# Side-chain changes at the interface of a minibinder and a Flavobacteriales four-helix bundle protein

The target, a four-helix bundle protein from Flavobacteriales, is represented by the sequence: MMDNLDYNKVFAIKTKQIAISIIKEFSKLPYNEAFSVIRKQVYRSSTSMAANYRARCRARSKAERFSKLSIVIEETDETLFWLEMLEKLNYVQNDILLDLKIKTEEVLKTTSSYRKMLKD

The starting design is a 67-residue minibinder: MSALTALRVAQMMAADAEDEGFSGSGSRRRLYRMMRRAYREYRREFTPRQRRLFEELLRIVRRRAEQ

The predicted pose of the binder on its target:
């Protein structure tokens, strides 16, 4: 039995899990006005990343699939940016941020590489 | 691009090749060629488990490209 038999679901699950983890972990943290602003931004970008990845998987044309992939890339890159800001500001525990950054970066590298290969 | 990234891209390509909404066998043949090139480039960096997965993905895309 291969652990990766469900390969077509890997990134749909992963992007959704990243978004859920961000909301679950960050909603537990104490209120801080600056953190609240950044937290709202990363909630928006990470949920958009996951929703657009799902939309990409359901796209009915090559052009729509490419367009949705481009949106995923943008939202993933923005999510990574906010996570990096939170790290610099020390608002979130380092082990939580490291895990989220690694996973988000993997999504960004994979989607960006695929889009580049599709253009060639 | 790292070997791990190449494997993940291959997973996305195989998922696209399985999708009925993906354009016809010509497009799947292009995906297959791209995956073969990536496999040749990165196979030495794969663990045995990663090589088996990549080869399975190649079989899937080849089969769909031939339909």
């Amino acid at each position: 039995m291969m652990d990766n038999l469900d390969y077509n679901k890997v990134f749909a699950i992963k992007t959704k899990q990243i978004a859920i983890s961000i909301i679950k972990e960050f909603s537990k943290l104490p209120y801080n006005e600056a953190f609240s602003v950044i937290r709202k931004q990363v909630y928006r970008s990470s949920t958009s990343m996951a929703a657009n990845y799902r939309a990409r998987c359901r796209a009915r044309s090559k052009a729509e699939r490419f367009s949705k992939l481009s949106i995923v890339i943008e939202e993933t890159d923005e999510t990574l940016f906010w996570l990096e800001m939170l790290e610099k500001l020390n608002y979130v525990q380092n082990d939580i941020l490291l895990d989220l950054k690694i996973k988000t970066e993997e999504v960004l590298k994979t989607t960006s590489s695929y889009r580049k290969m599709l253009k060639d | 691009m790292s070997a791990l990234t190449a494997l993940r891209v291959a997973q996305m390509m195989a998922a696209d090749a399985e999708d009925e909404g993906f354009s016809g066998s010509g497009s799947r043949r292009r995906l297959y060629r791209m995956m073969r090139r990536a496999y040749r480039e990165y196979r030495r960096e794969f663990t045995p488990r990663q090589r088996r997965l990549f080869e399975e993905l190649l079989r899937i895309v080849r089969r769909r490209a031939e339909q």

The site combines an aromatic and nonpolar surface, formed by target residues Y7, F11, Y53, T110, Y114 and M117, with the acidic E106 and the basic R56, R60, K62 and R65. Helix 1 of the starting binder makes most of the contact, with additions from the loop that follows it and from helices 2 and 3.

All structures and effects on binding described here are computed, not measured. Each mutant is made from the running best, initially the starting design, and is compared with it.

## Helix 1 and its flanking contacts

The first mutant, V9S, replaces a helix 1 valine that rests against target T110 and Y114. Introducing it greatly decreases the predicted affinity. The serine hydrogen-bonds to target S113 and the T110 backbone and touches M117, but these bonds probably do not repay the cost of burying a hydroxyl where a nonpolar group fitted.

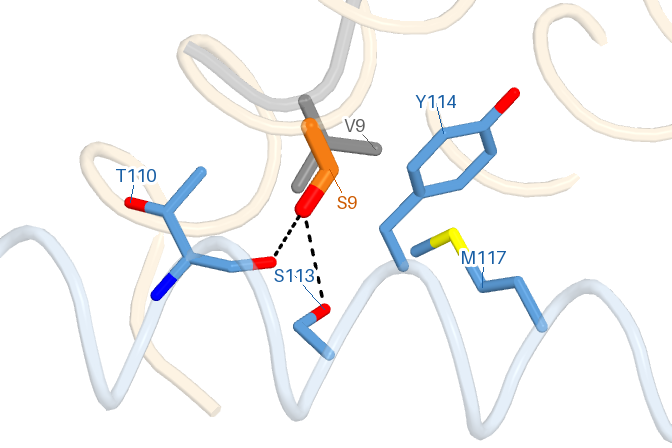
V9S beside target T110, S113, Y114 and M117, with the old side chain in gray, the new one in orange and target residues in blue. Dashes in these pictures mark polar contacts in a single prediction; the discussion ignores those that don't recur across predictions.

D19L/L31W/L53Y alters a loop aspartate paired with target R65, a helix 2 leucine against target Y114, and a helix 3 leucine with no lasting contact. This variant is predicted to bind worse and is dropped. The binder shifts: Y53 of the binder reaches target M2, but W31 only grazes the target and the salt bridge from position 19 disappears. Losing that bridge or the leucine's fit against Y114 could each explain the decline.

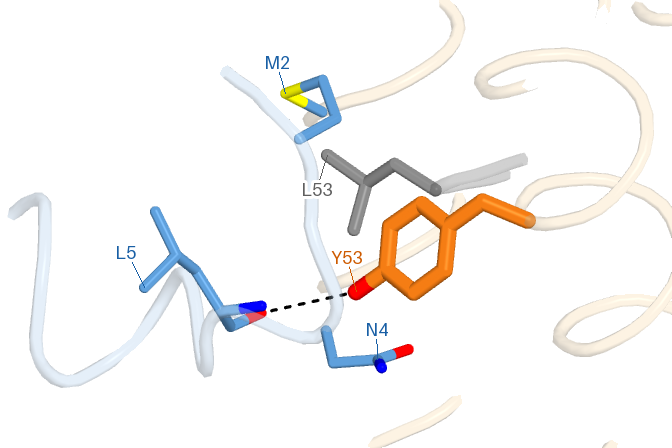
The binder change L53Y, with target M2, N4 and L5.

Q11L changes a helix 1 glutamine that lies against target Y7. Its expected effect on affinity is detrimental. The leucine still meets Y7, while binder R8 loses contact with target F11, so the cost may arise indirectly, one helical turn away.

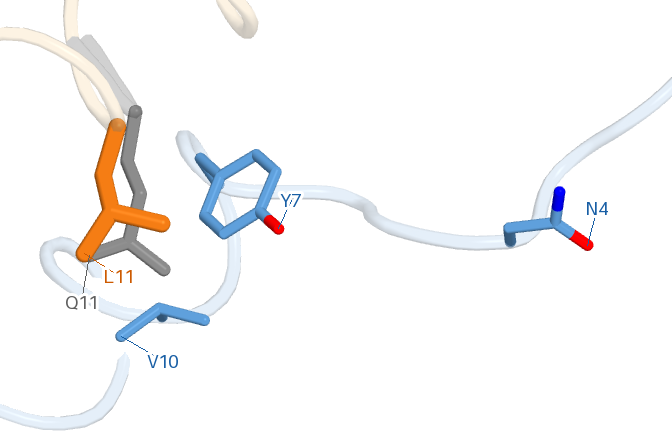
Q11L, with target N4, Y7 and V10.

R8N shortens that arginine, which contacts target F11 and T110 and forms a salt bridge with E106. Relative to the running best, it strengthens the modelled association and is carried forward. The asparagine keeps the contacts with F11 and T110 and hydrogen-bonds to E106. A compact amide may fit here with less loss of freedom than a long, flexible arginine, making the charge pair dispensable.

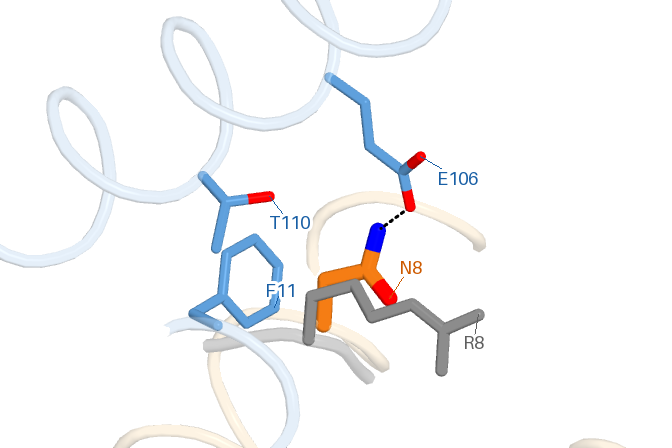
R8N, with target F11, E106 and T110.

## Helix 3 and the central face of helix 1

I60N places an amide where a helix 3 isoleucine leans on target Y7. The binder with I60N roughly matches the running best in predicted affinity, and the change is not kept. The asparagine only brushes target N4, which suggests that the isoleucine's contact with Y7 contributes little.

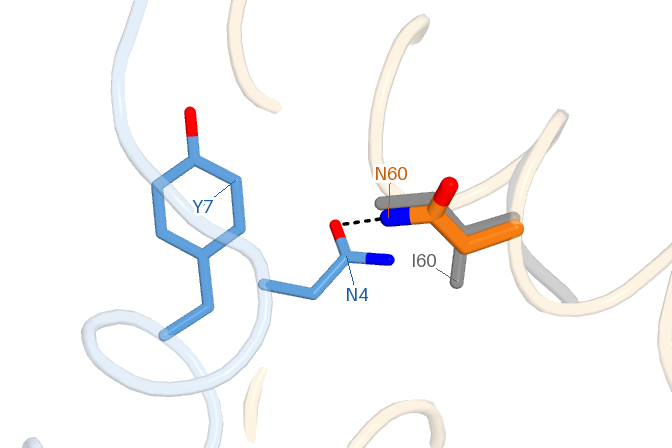
I60N, with target N4 and Y7.

M13Y/A15E changes a methionine lying against target Y114 and M117 and an alanine touching target N8. In the model, this pair of helix 1 changes disfavors binding. The tyrosine keeps the methionine's partners, and the glutamate adds a hydrogen bond to target Y53 and a salt bridge to R56. However, binder M12, R30 and M34 lose their contacts with target F11, L118 and M117, respectively. The larger side chains may gain their local interactions at the expense of the wider fit.

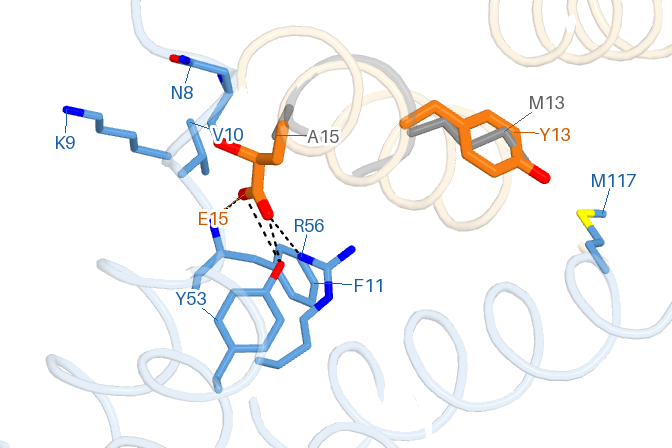
M13Y/A15E, with target residues including N8, F11, Y53, R56 and M117.

T5Y/D16Y/F22Q replaces a threonine touching target K109, a loop phenylalanine against R65, and the helix 1 aspartate that forms salt bridges with R56 and R65 and a hydrogen bond with Y114. Introducing these changes sharply lowers the predicted affinity. The binder can no longer be placed reliably on the target. Removal of the D16 network is a plausible cause, although the changes are not tested separately.

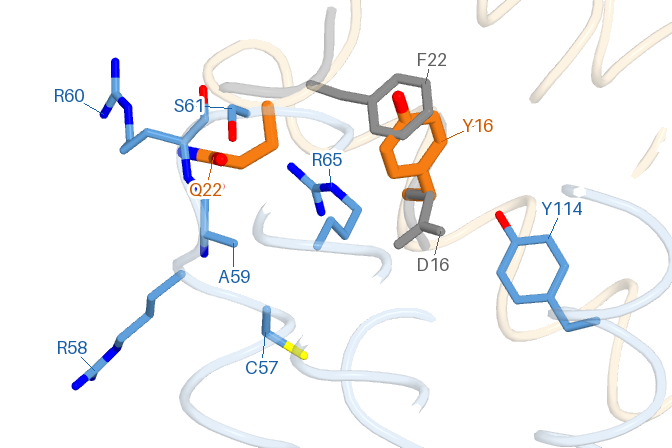
D16Y/F22Q, with the variant laid onto the earlier design's pose, near target residues including R60, S61, R65 and Y114.

N8D/A15I alters the binder asparagine bonded to target E106 and the alanine beside target N8. The variant is expected to bind far worse and is discarded. No dependable arrangement of the complex emerges, so any explanation rests on the earlier structure: the aspartate could repel E106, and the branched isoleucine could crowd the space that alanine occupied.

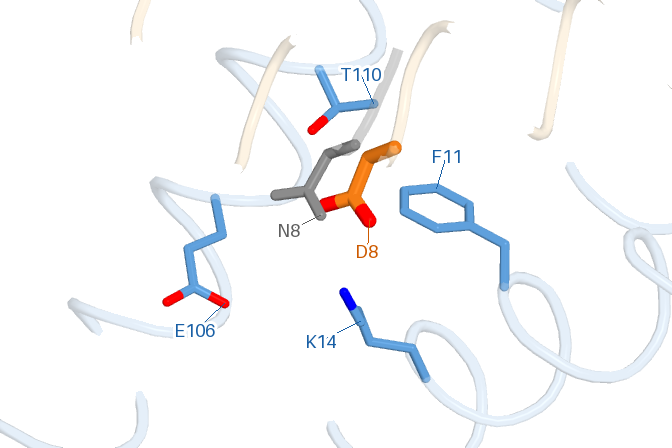
The binder change N8D, with target F11, K14, E106 and T110.

E56L changes a helix 3 glutamate that has no persistent partner on the target. Essentially no effect on affinity is expected, and the glutamate stays. The leucine does reach target L5, but this contact is probably too peripheral to matter.

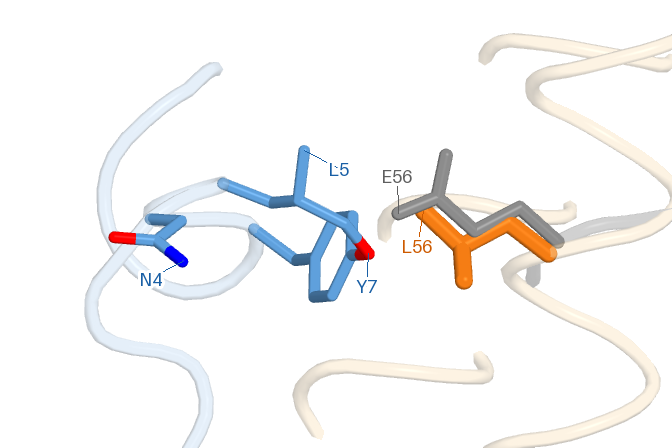
E56L, with target N4, L5 and Y7.

A15V/D16G enlarges the alanine next to target N8 and removes the side chain that engages target R56, R65 and Y114. Relative to the running best, it greatly weakens the computed association. The binder's position becomes uncertain. Besides the missing carboxylate, glycine and valine both favor helices less than alanine does, so the end of helix 1 may be destabilized.

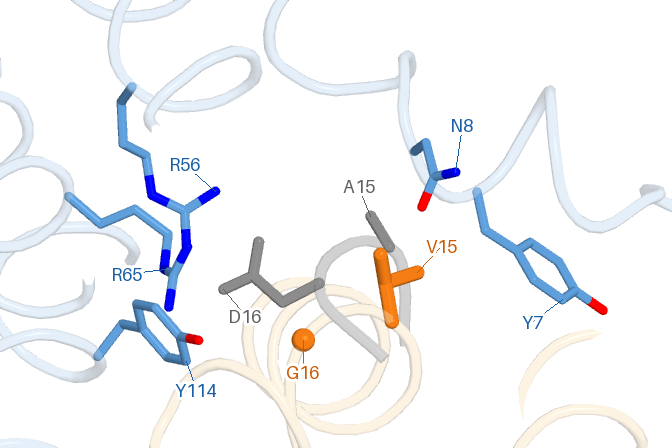
A15V/D16G, with target Y7, N8, R56, R65 and Y114.

M13T/D16M/I60F replaces the same aspartate, the methionine against target Y114 and M117, and the isoleucine on target Y7. This binder is predicted to fall far short of the running best, and it too lacks a well-defined binding mode. Tyrosine, glycine and methionine at position 16 differ widely in shape but all lack negative charge. That pattern points to a need for the carboxylate, though each came with other changes.

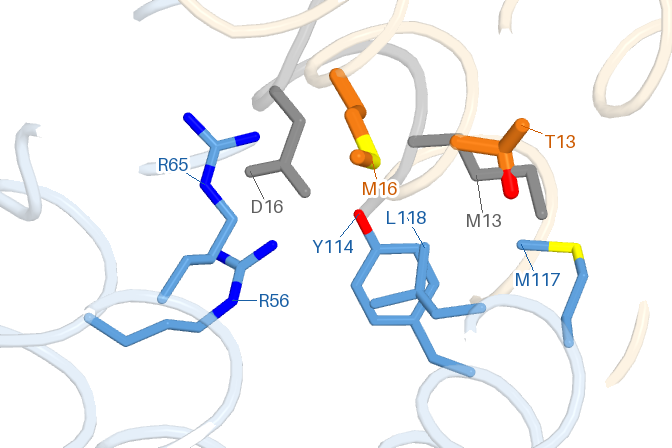
M13T/D16M, with target R56, R65, Y114, M117 and L118.

## The surface around target Y7 and F11

N8Y/A14L/L57F enlarges the binder asparagine beside target F11, E106 and T110, together with an alanine and a leucine that both touch target Y7. These changes strongly disfavor binding in the model. The tyrosine extends to target K14 but makes no hydrogen bond to E106, and the other new side chains remain on Y7. Binder E20 gains a salt bridge to target R65, while binder R30 loses its bond to the target L118 backbone. The contacts do not readily explain so large a decline, though the added bulk may spoil the fit.

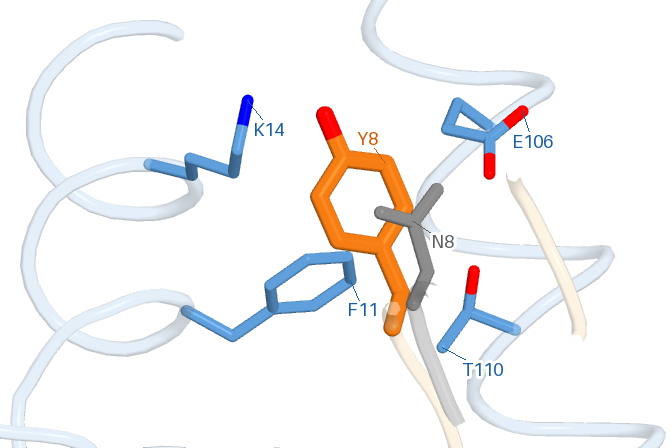
The binder change N8Y, with target F11, K14, E106 and T110.

N8E/L57G changes the same asparagine and removes the helix 3 leucine side chain from target Y7. Introducing the pair causes a large drop in predicted affinity. The glutamate forms a salt bridge with target K14 and a hydrogen bond with T110, yet sits close to the negative charge of E106. Binder positions 57 and 14 both lose contact with Y7. Repulsion and poorer coverage of this ring may both contribute.

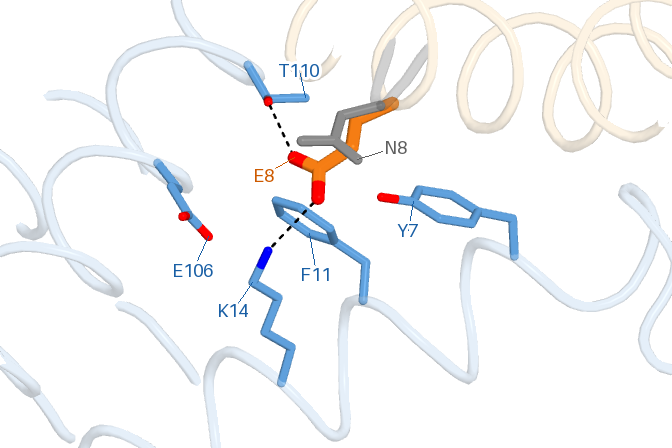
The binder change N8E, with target Y7, F11, K14, E106 and T110.

## The binder loop and its neighboring helices

Q11L/D19S/I60S replaces a glutamine that now only skims target Y7 and V10, the loop aspartate paired with target R65, and the isoleucine on Y7. The variant is predicted to bind better and becomes the running best. Binder L11 settles against target V10, S19 hydrogen-bonds to R65, and S60 stays against Y7. Q11L was unfavorable alone in the starting design, so either its effect depends on its surroundings, which now include R8N, or the serines outweigh its cost.

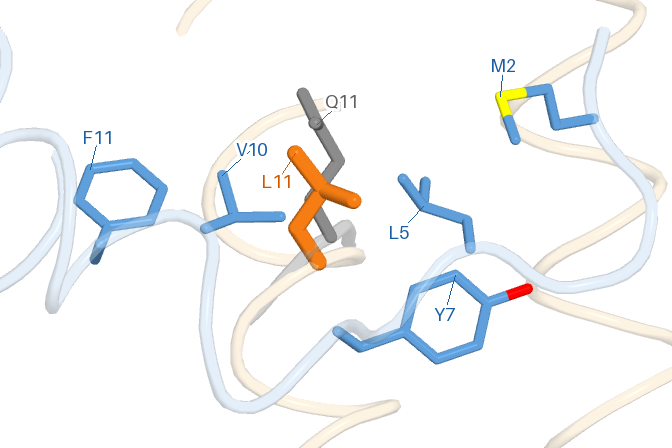
Q11L, with target M2, L5, Y7, V10 and F11.

G21A/F22Y alters a loop glycine in marginal contact with target R60, S61 and K62, and a phenylalanine against target K62, R65 and L118. The computed effect on affinity is beneficial, and both changes are kept. The alanine fits closely against target R60, S61, K62 and R65, whereas the tyrosine retains only K62. Binder M34 also gains contact with target L118, although L31 leaves Y114. The added methyl group may fill a gap and stiffen the loop, but its contribution cannot be separated from the tyrosine's.

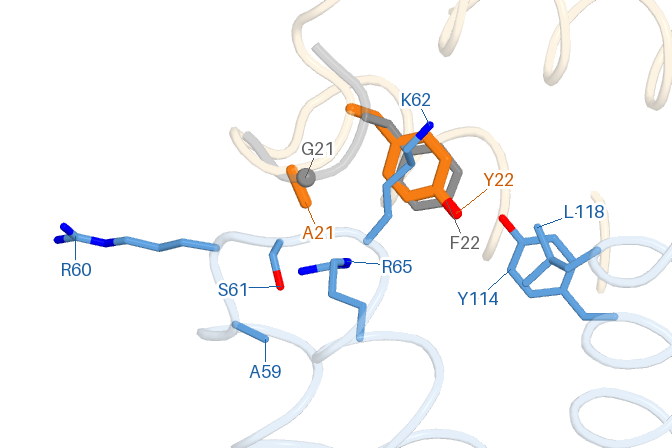
G21A/F22Y, with target residues including R60, S61, K62, R65 and L118.

V9L/A15F/R30V changes the valine against target T110, Y114 and M117, the alanine beside target N8, and a helix 2 arginine that hydrogen-bonds to the target backbone at L118 and D120. Relative to the running best, the modelled association is much weaker. The leucine additionally reaches target S113 and the phenylalanine reaches C57, but binder V30 has no stable partner and binder M13 separates from target M117. The lost backbone bonds and crowding along helix 1 are both plausible causes.

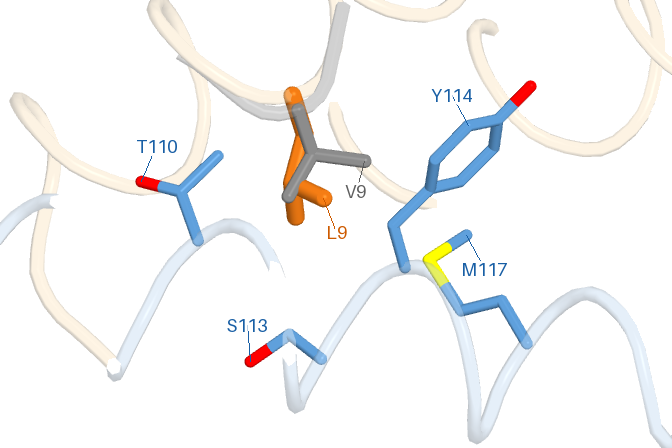
V9L, with target T110, S113, Y114 and M117.

## The interface as a whole

The best design overall carries R8N/Q11L/D19S/G21A/F22Y/I60S. It is predicted to bind far better than the starting design, and its interface is modelled with confidence.

Its sequence is: MSALTALNVALMMAADAESEAYSGSGSRRRLYRMMRRAYREYRREFTPRQRRLFEELLRSVRRRAEQ

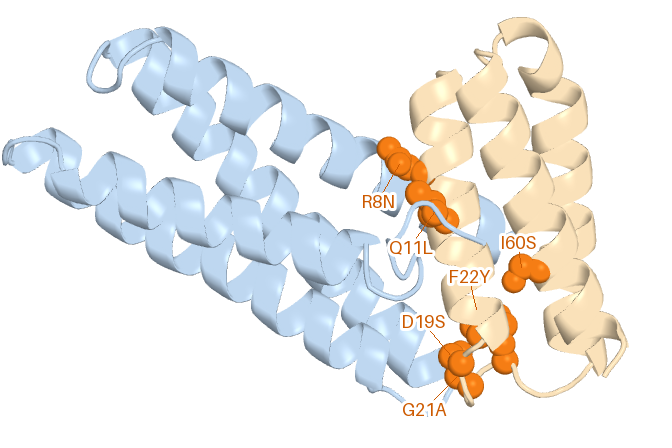
The whole final complex, with the target in pale blue, the binder in pale orange and the side chains that differ from the start as orange spheres.

The predictions favor an interface carried by binder helix 1. V9, M12 and M13 cover the target surface around F11, T110, Y114 and M117 with nonpolar side chains, although M12 is never varied and only position 9 is tested alone. Position 8 does best with asparagine, a compact, neutral hydrogen-bond donor for target E106. Position 16 appears to need aspartate for target R56, R65 and Y114, and position 15 a small residue such as alanine, with both inferences resting on combined changes.

Around this core, the favored binder loop presents S19, A21 and Y22 to the target's basic stretch from R60 to R65. Binder R30 holds the backbone at the target's C-terminus and binder L57 covers target Y7, while binder positions 56 and 60 are more tolerant. The predictions argue against serine at position 9, acidic or aromatic residues at position 8, added bulk at position 15 and removal of the charge at position 16. They also give little support to adding new contacts at the cost of the existing fit along helix 1.